Editing a nanobody against an LprI family protein

The target was a lysozyme inhibitor LprI family protein from Priestia megaterium.

Target sequence, possibly a single domain: MDTQTKASEVQPVNDQIDGDRRQASGANYQMWDKVLNDIYGELKNQLPASEMNDLKIKQRQWIKDRDAASQKELKEAGGGTLAYAEEARILHEMTRERCYELVTYYMK

Starting nanobody, numbered sequentially along the chain: DVQLQESGGGLVQAGGSLRLSCAASGSTLRGAVVGWWRQAPGKEREFVARIFNEVDTALADSVKGRFTISIDSAENTLALQMNRLKPEDTAVYYCFALINGLYWGQGTQVTVSS

This is the structural model for those sequences.
Amino acid sequence: MDTQTKASEVQPVNDQIDGDRRQASGANYQMWDKVLNDIYGELKNQLPASEMNDLKIKQRQWIKDRDAASQKELKEAGGGTLAYAEEARILHEMTRERCYELVTYYMK
Amino acid sequence: DVQLQESGGGLVQAGGSLRLSCAASGSTLRGAVVGWWRQAPGKEREFVARIFNEVDTALADSVKGRFTISIDSAENTLALQMNRLKPEDTAVYYCFALINGLYWGQGTQVTVSS
């Protein structure tokens, strides 16, 4: 089995400028996005076809909702380095929460 | 740095029992979703059981009534009690933990002979 079992190699955000905070949050988002895709793939192997079709529709909508929420945060923060750091934080946090939601609701 | 180590696998006659353990280091299992997946030769991995916050458990239909999942918080270990084993339970069993990432153990072989 050739699996990518490492979940995170990213250090916590340091106390430097907003650019460093955004980069660390982006890496965390990328890691959780990979975890989300891994969870989704395992559910695809296990769920009955009708339940998986429903999840697929919900996941497509969830992606749209996540992107809209992060864009709203970017717009409300007025642009610039701080706004991009907040956008990355939203992407990271929503994706992590979705991983927990999928595992707790669908791994039954 | 989180690491998971399984133990307790082996060869057992159908109808027998085994207890698998998964020791976690580098993070507490408190607040995590932890559980077991298994993979038989030539098949996709399949869900076996998981536990969240020590009380919220779920087991696959194929193992309900035969398997029990638990956490020992003091020892930071996850356990899977497997009773009335059948040949179709033969697989490599993997511990997983969702904490600040998704972590997998290296697996432990369970072989159930008829």

Every structure and every effect on binding described here came from computation, not experiment.

1. The predicted effect of L102→W, in the binder's CDR3, was favorable. Leucine had only grazed target V35 and D38, whereas tryptophan packed against V35, I39, V103 and M107, suggesting that its large ring reached a hydrophobic patch that leucine could not. This candidate became the template for further edits.

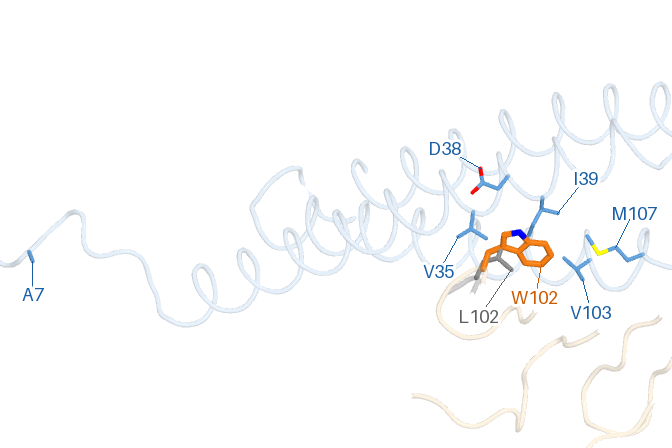
L102→W near target V35, I39, V103 and M107, with the old side chain gray, the new one orange and target residues blue. In every panel, a dashed line is a polar contact in that particular model; the description keeps to bonds found in a majority of the models.

2. Following I99→D in CDR3, the modelled complex was about equally stable, and the template stayed. Isoleucine's backbone had hydrogen-bonded to target Y100, which aspartate only brushed. Losing that bond apparently cost little.

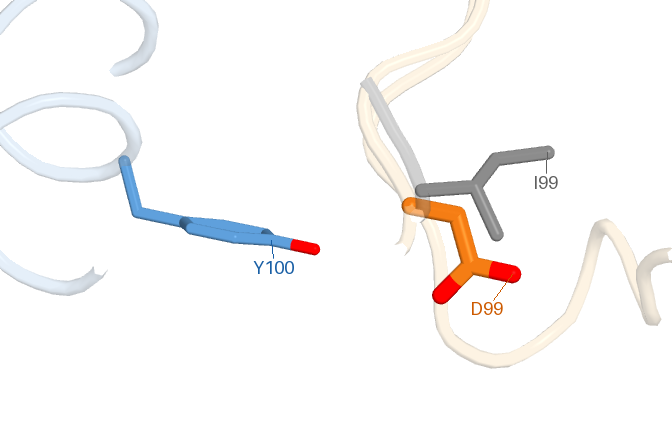
I99→D beside target Y100.

3. Our model estimated that I99→Q left binding essentially unchanged, so it was not kept. Glutamine retained the hydrogen bond to target Y100, a backbone interaction that needs no particular side-chain group.

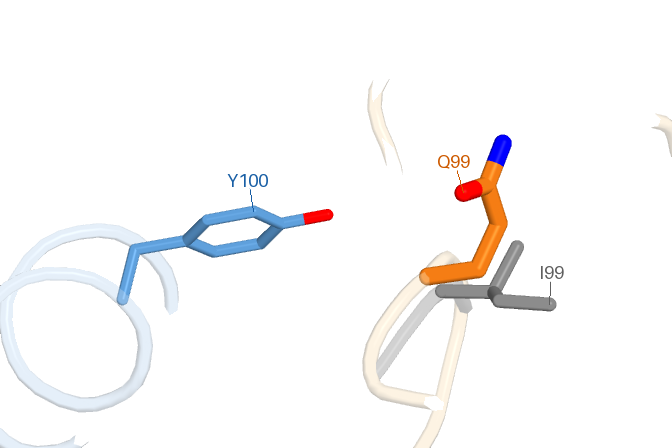
I99→Q beside target Y100.

4. Next came W102→F, which diminished predicted binding. Phenylalanine held on to target I39 but lost V35, V103 and M107, and binder I99 lost its bond to target Y100. The smaller ring probably could not span the patch, and tryptophan stayed.

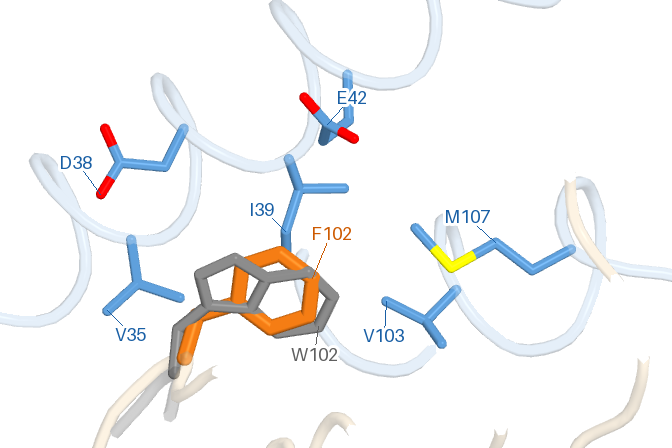
W102→F near target V35, I39, V103 and M107.

5. Per the model, E54→S/N100→L probably impaired recognition of the target, and both edits were dropped. Position 54, in CDR2, had no steady contact before or after, while position 100, in CDR3, still only skimmed target M31 and W32. Elsewhere, binder F47 lost a backbone hydrogen bond to target Q46, and binder R50 stopped packing against target M107. The contacts did not reveal which edit was responsible.

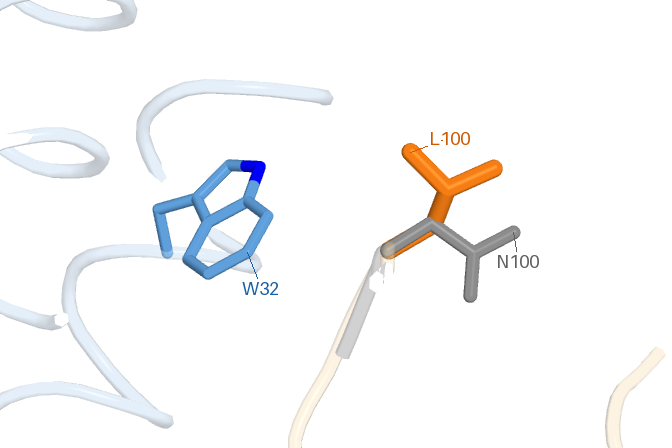
N100→L beside target W32.

6. The predicted effect of N100→H was roughly neutral. Like asparagine, histidine made only glancing contact with target M31 and W32, so the template was unchanged.

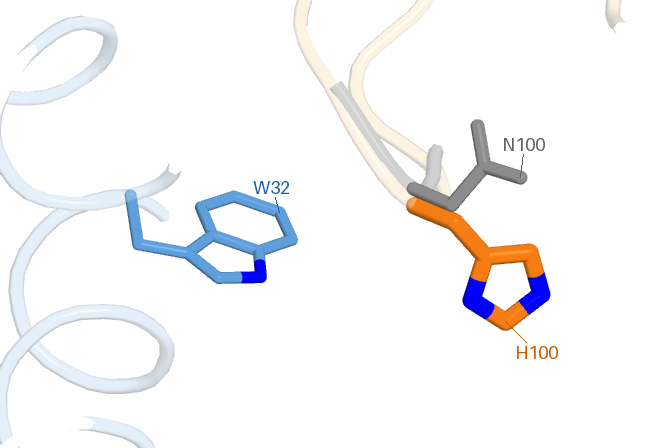
N100→H beside target W32.

7. After I99→F, the complex was expected to be about as stable as before, and isoleucine stayed. The backbone bond to target Y100 persisted. With acidic, polar and aromatic replacements all tolerated, this side chain seemed to matter little.

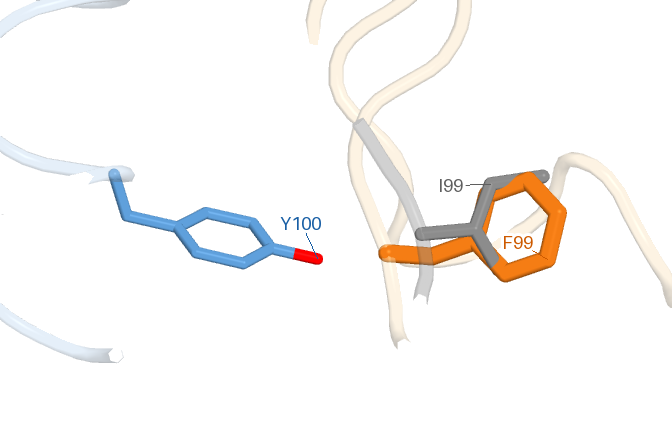
I99→F beside target Y100.

8. Our model estimated that V33→I/L98→I weakened binding, and the pair was set aside. In CDR1, I33 lay against target Y100 and V103 as valine had. In CDR3, I98 kept target W32 and I39 but gave up C99, Y100 and V103, including a backbone bond to Y100. Binder W102 gained target D38 and E42, while binder F47 and R50 lost the same contacts as in candidate 5. The losses may have outweighed the gains, but neither edit was isolated.

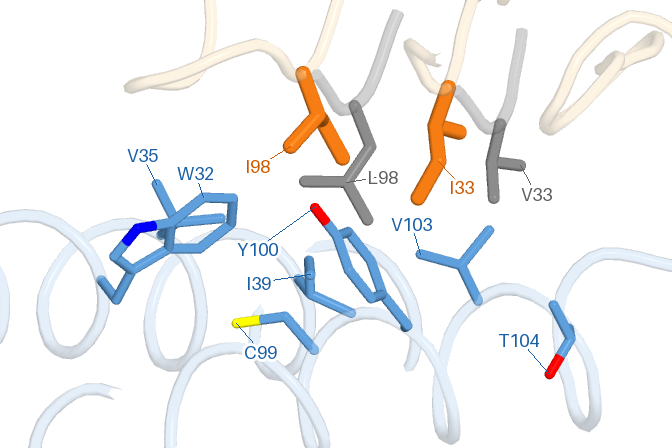
V33→I/L98→I near target W32, I39, C99, Y100 and V103.

9. Here R50→N, in CDR2, was examined, and predicted binding fell sharply. Arginine had hydrogen-bonded to the backbone of target T104 and M107, at the end of a helix. Asparagine was probably too short to do the same, though this candidate could not be placed reliably on the target. Arginine stayed.

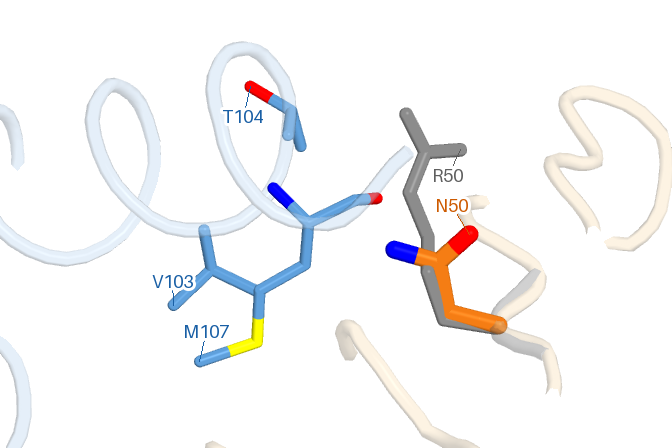
R50→N, with the variant laid onto the template's pose, near target V103, T104 and M107.

10. According to the model, the framework edit A58→V probably impaired recognition, and it was dropped. Valine still rested against target K108, but binder F47 lost its bond to target Q46, and binder R50 its packing against target M107. The added bulk may have disturbed the surrounding fit.

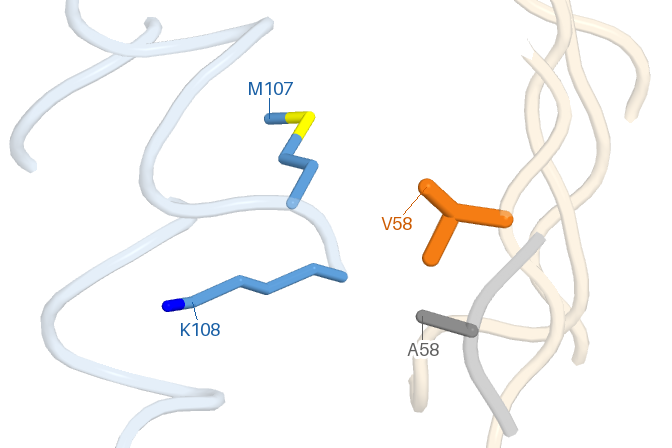
A58→V beside target M107 and K108.

11. The computed effect of F52→I/L98→I on binding was favorable, making this the new template. In CDR2, I52 kept phenylalanine's contacts with target Y100 and T104 and added V103, while binder I98 again retained only target W32 and I39. Target Y100 now hydrogen-bonded to the binder's backbone at G31 instead of positions 98 and 99, and binder W102 traded target V35 for D38 and E42. Since candidate 8 also carried L98→I, that edit's partner evidently mattered, although neither edit here could be credited alone.

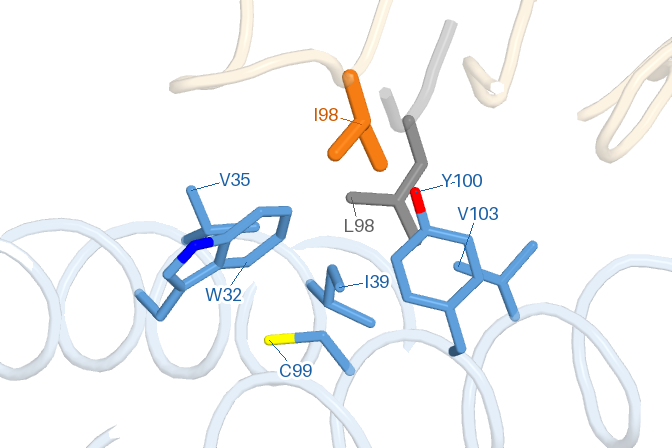
L98→I near target W32, V35, I39 and Y100.

12. Following W102→R, the modelled complex was far less stable, and the edit was rejected. The binder adopted a different pose, with arginine touching target E42 but no longer D38 or I39. Even near acidic residues, a positive charge seemed a poor substitute for the broad ring.

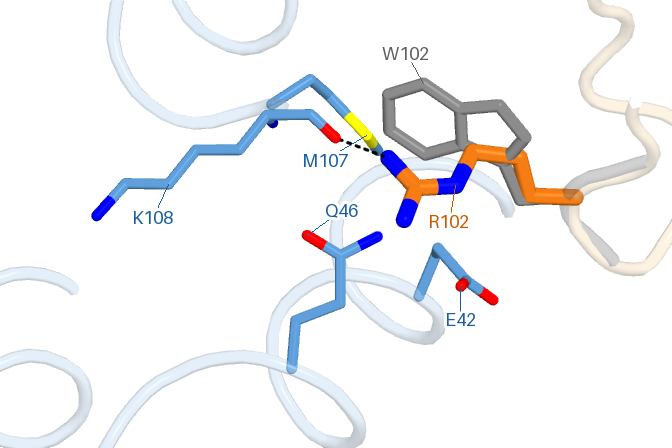
W102→R, with the old binder laid onto the new pose, near target E42, Q46 and M107.

13. Our model estimated that V33→I alone boosted binding, and this candidate became the template. Isoleucine kept target Y100 and V103, and binder R50 gained packing against that same valine. One extra carbon plausibly tightened the fit. The edit had been part of a losing pair in candidate 8, so its value may have depended on having I52 in the binder.

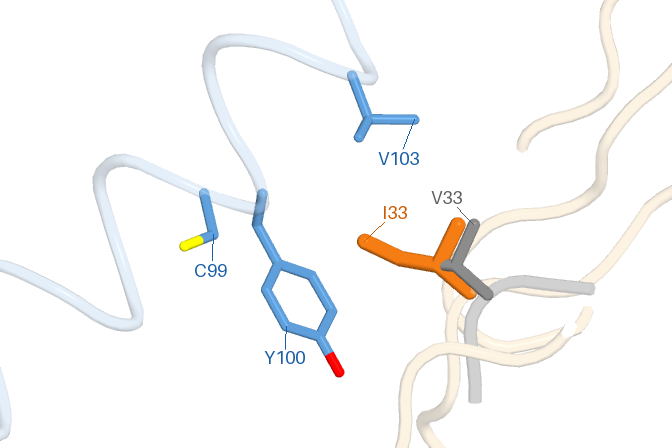
V33→I near target C99, Y100 and V103.

14. The reversion W102→L was examined next, and it reduced predicted binding. Leucine kept target D38 but lost I39 and E42. Binder W104 picked up target E42, while binder R45 lost its backbone bond to target Q46. Tryptophan stayed, its wider coverage again the likely advantage.

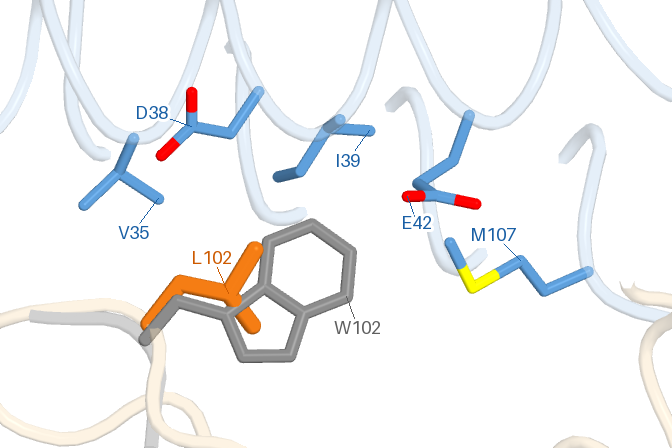
W102→L near target D38, I39 and E42.

15. Per the model, I33→F probably left recognition intact, and the template stayed. Phenylalanine still met target Y100 and V103, but the pose shifted. Binder G31 lost its bond to target Y100, and binder W37 exchanged target E42 and Q46 for V103 and a bond to the M107 backbone. Gains and losses appeared to cancel.

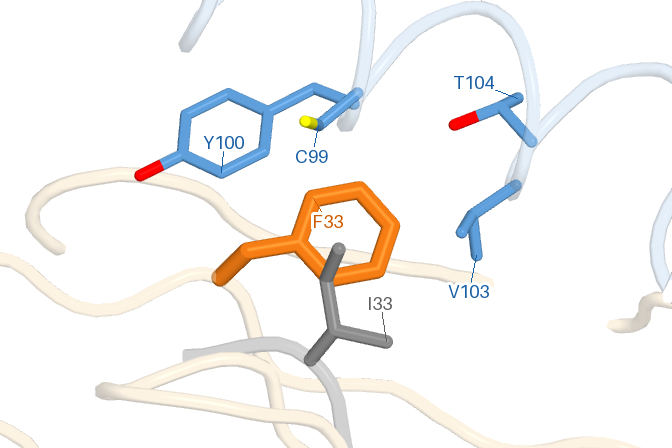
I33→F near target Y100, V103 and T104.

16. The predicted effect of W102→S was unfavorable, so tryptophan remained. Serine hydrogen-bonded to target D38, but that small polar contact apparently could not replace packing across D38, I39 and E42.

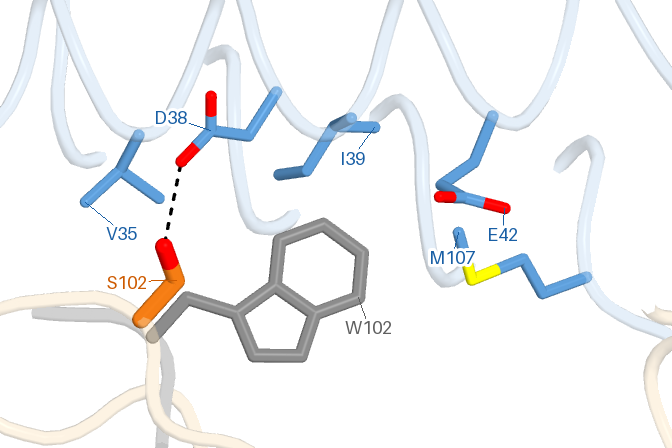
W102→S near target D38, I39 and E42.

17. After A58→Q, the complex was predicted to be much less stable, and alanine was kept. Glutamine left target K108 for T104, packing against it and bonding to its backbone. Binder R50 and N53 gained contacts, but framework residues W37 and R45 lost theirs with target Q46, as did F47 with target M107. As with valine, a larger residue seemed to unsettle the framework's fit.

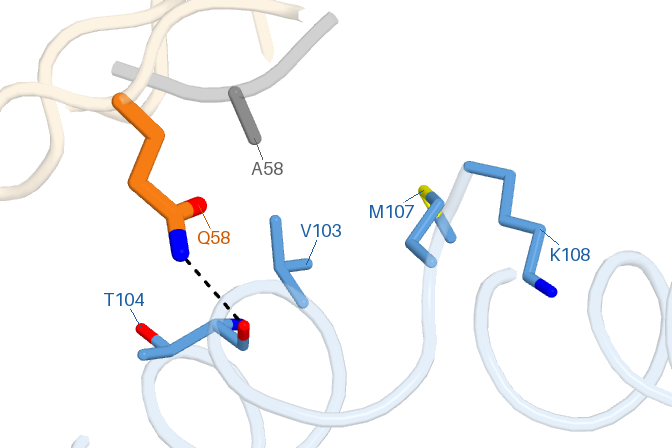
A58→Q near target T104, M107 and K108.

The best design was candidate 13, carrying V33→I/F52→I/L98→I/L102→W. Its predicted binding was far better than the starting nanobody's, with moderate confidence in the modelled interface.

Final sequence: DVQLQESGGGLVQAGGSLRLSCAASGSTLRGAIVGWWRQAPGKEREFVARIINEVDTALADSVKGRFTISIDSAENTLALQMNRLKPEDTAVYYCFAIINGWYWGQGTQVTVSS

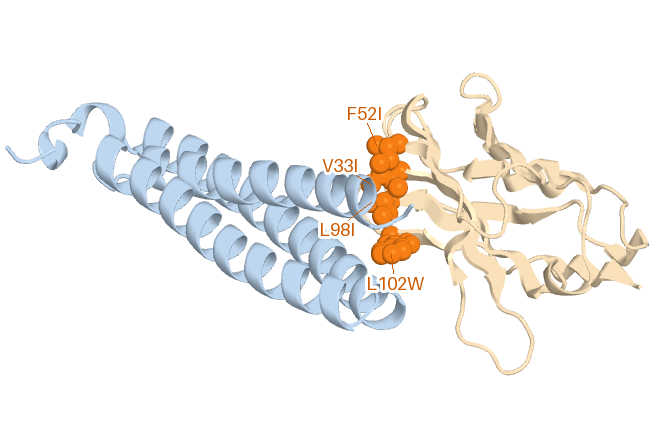
The final complex, with the target pale blue, the binder pale orange and side chains that differ from the start as orange spheres.

Against this target, the predictions favored broad hydrophobic coverage of the helices. In CDR3, that meant tryptophan at 102, lying across target D38, I39 and E42, with binder I98 against target W32, V35 and I39. Isoleucines at binder 33 and 52 covered target Y100 and V103, though I52 and I98 were favored only as a pair, and 33 also accepted phenylalanine. Binder 50 called for arginine's long reach to the backbone of target T104 and M107. The framework contributed too, with R45 forming a salt bridge to target E42, and W37 and F47 resting on target M107.

Binder 99 tolerated varied side chains without benefit. The predictions argued against replacing the binder's W102, shortening R50 to asparagine or enlarging A58, even where the replacement offered a new hydrogen bond.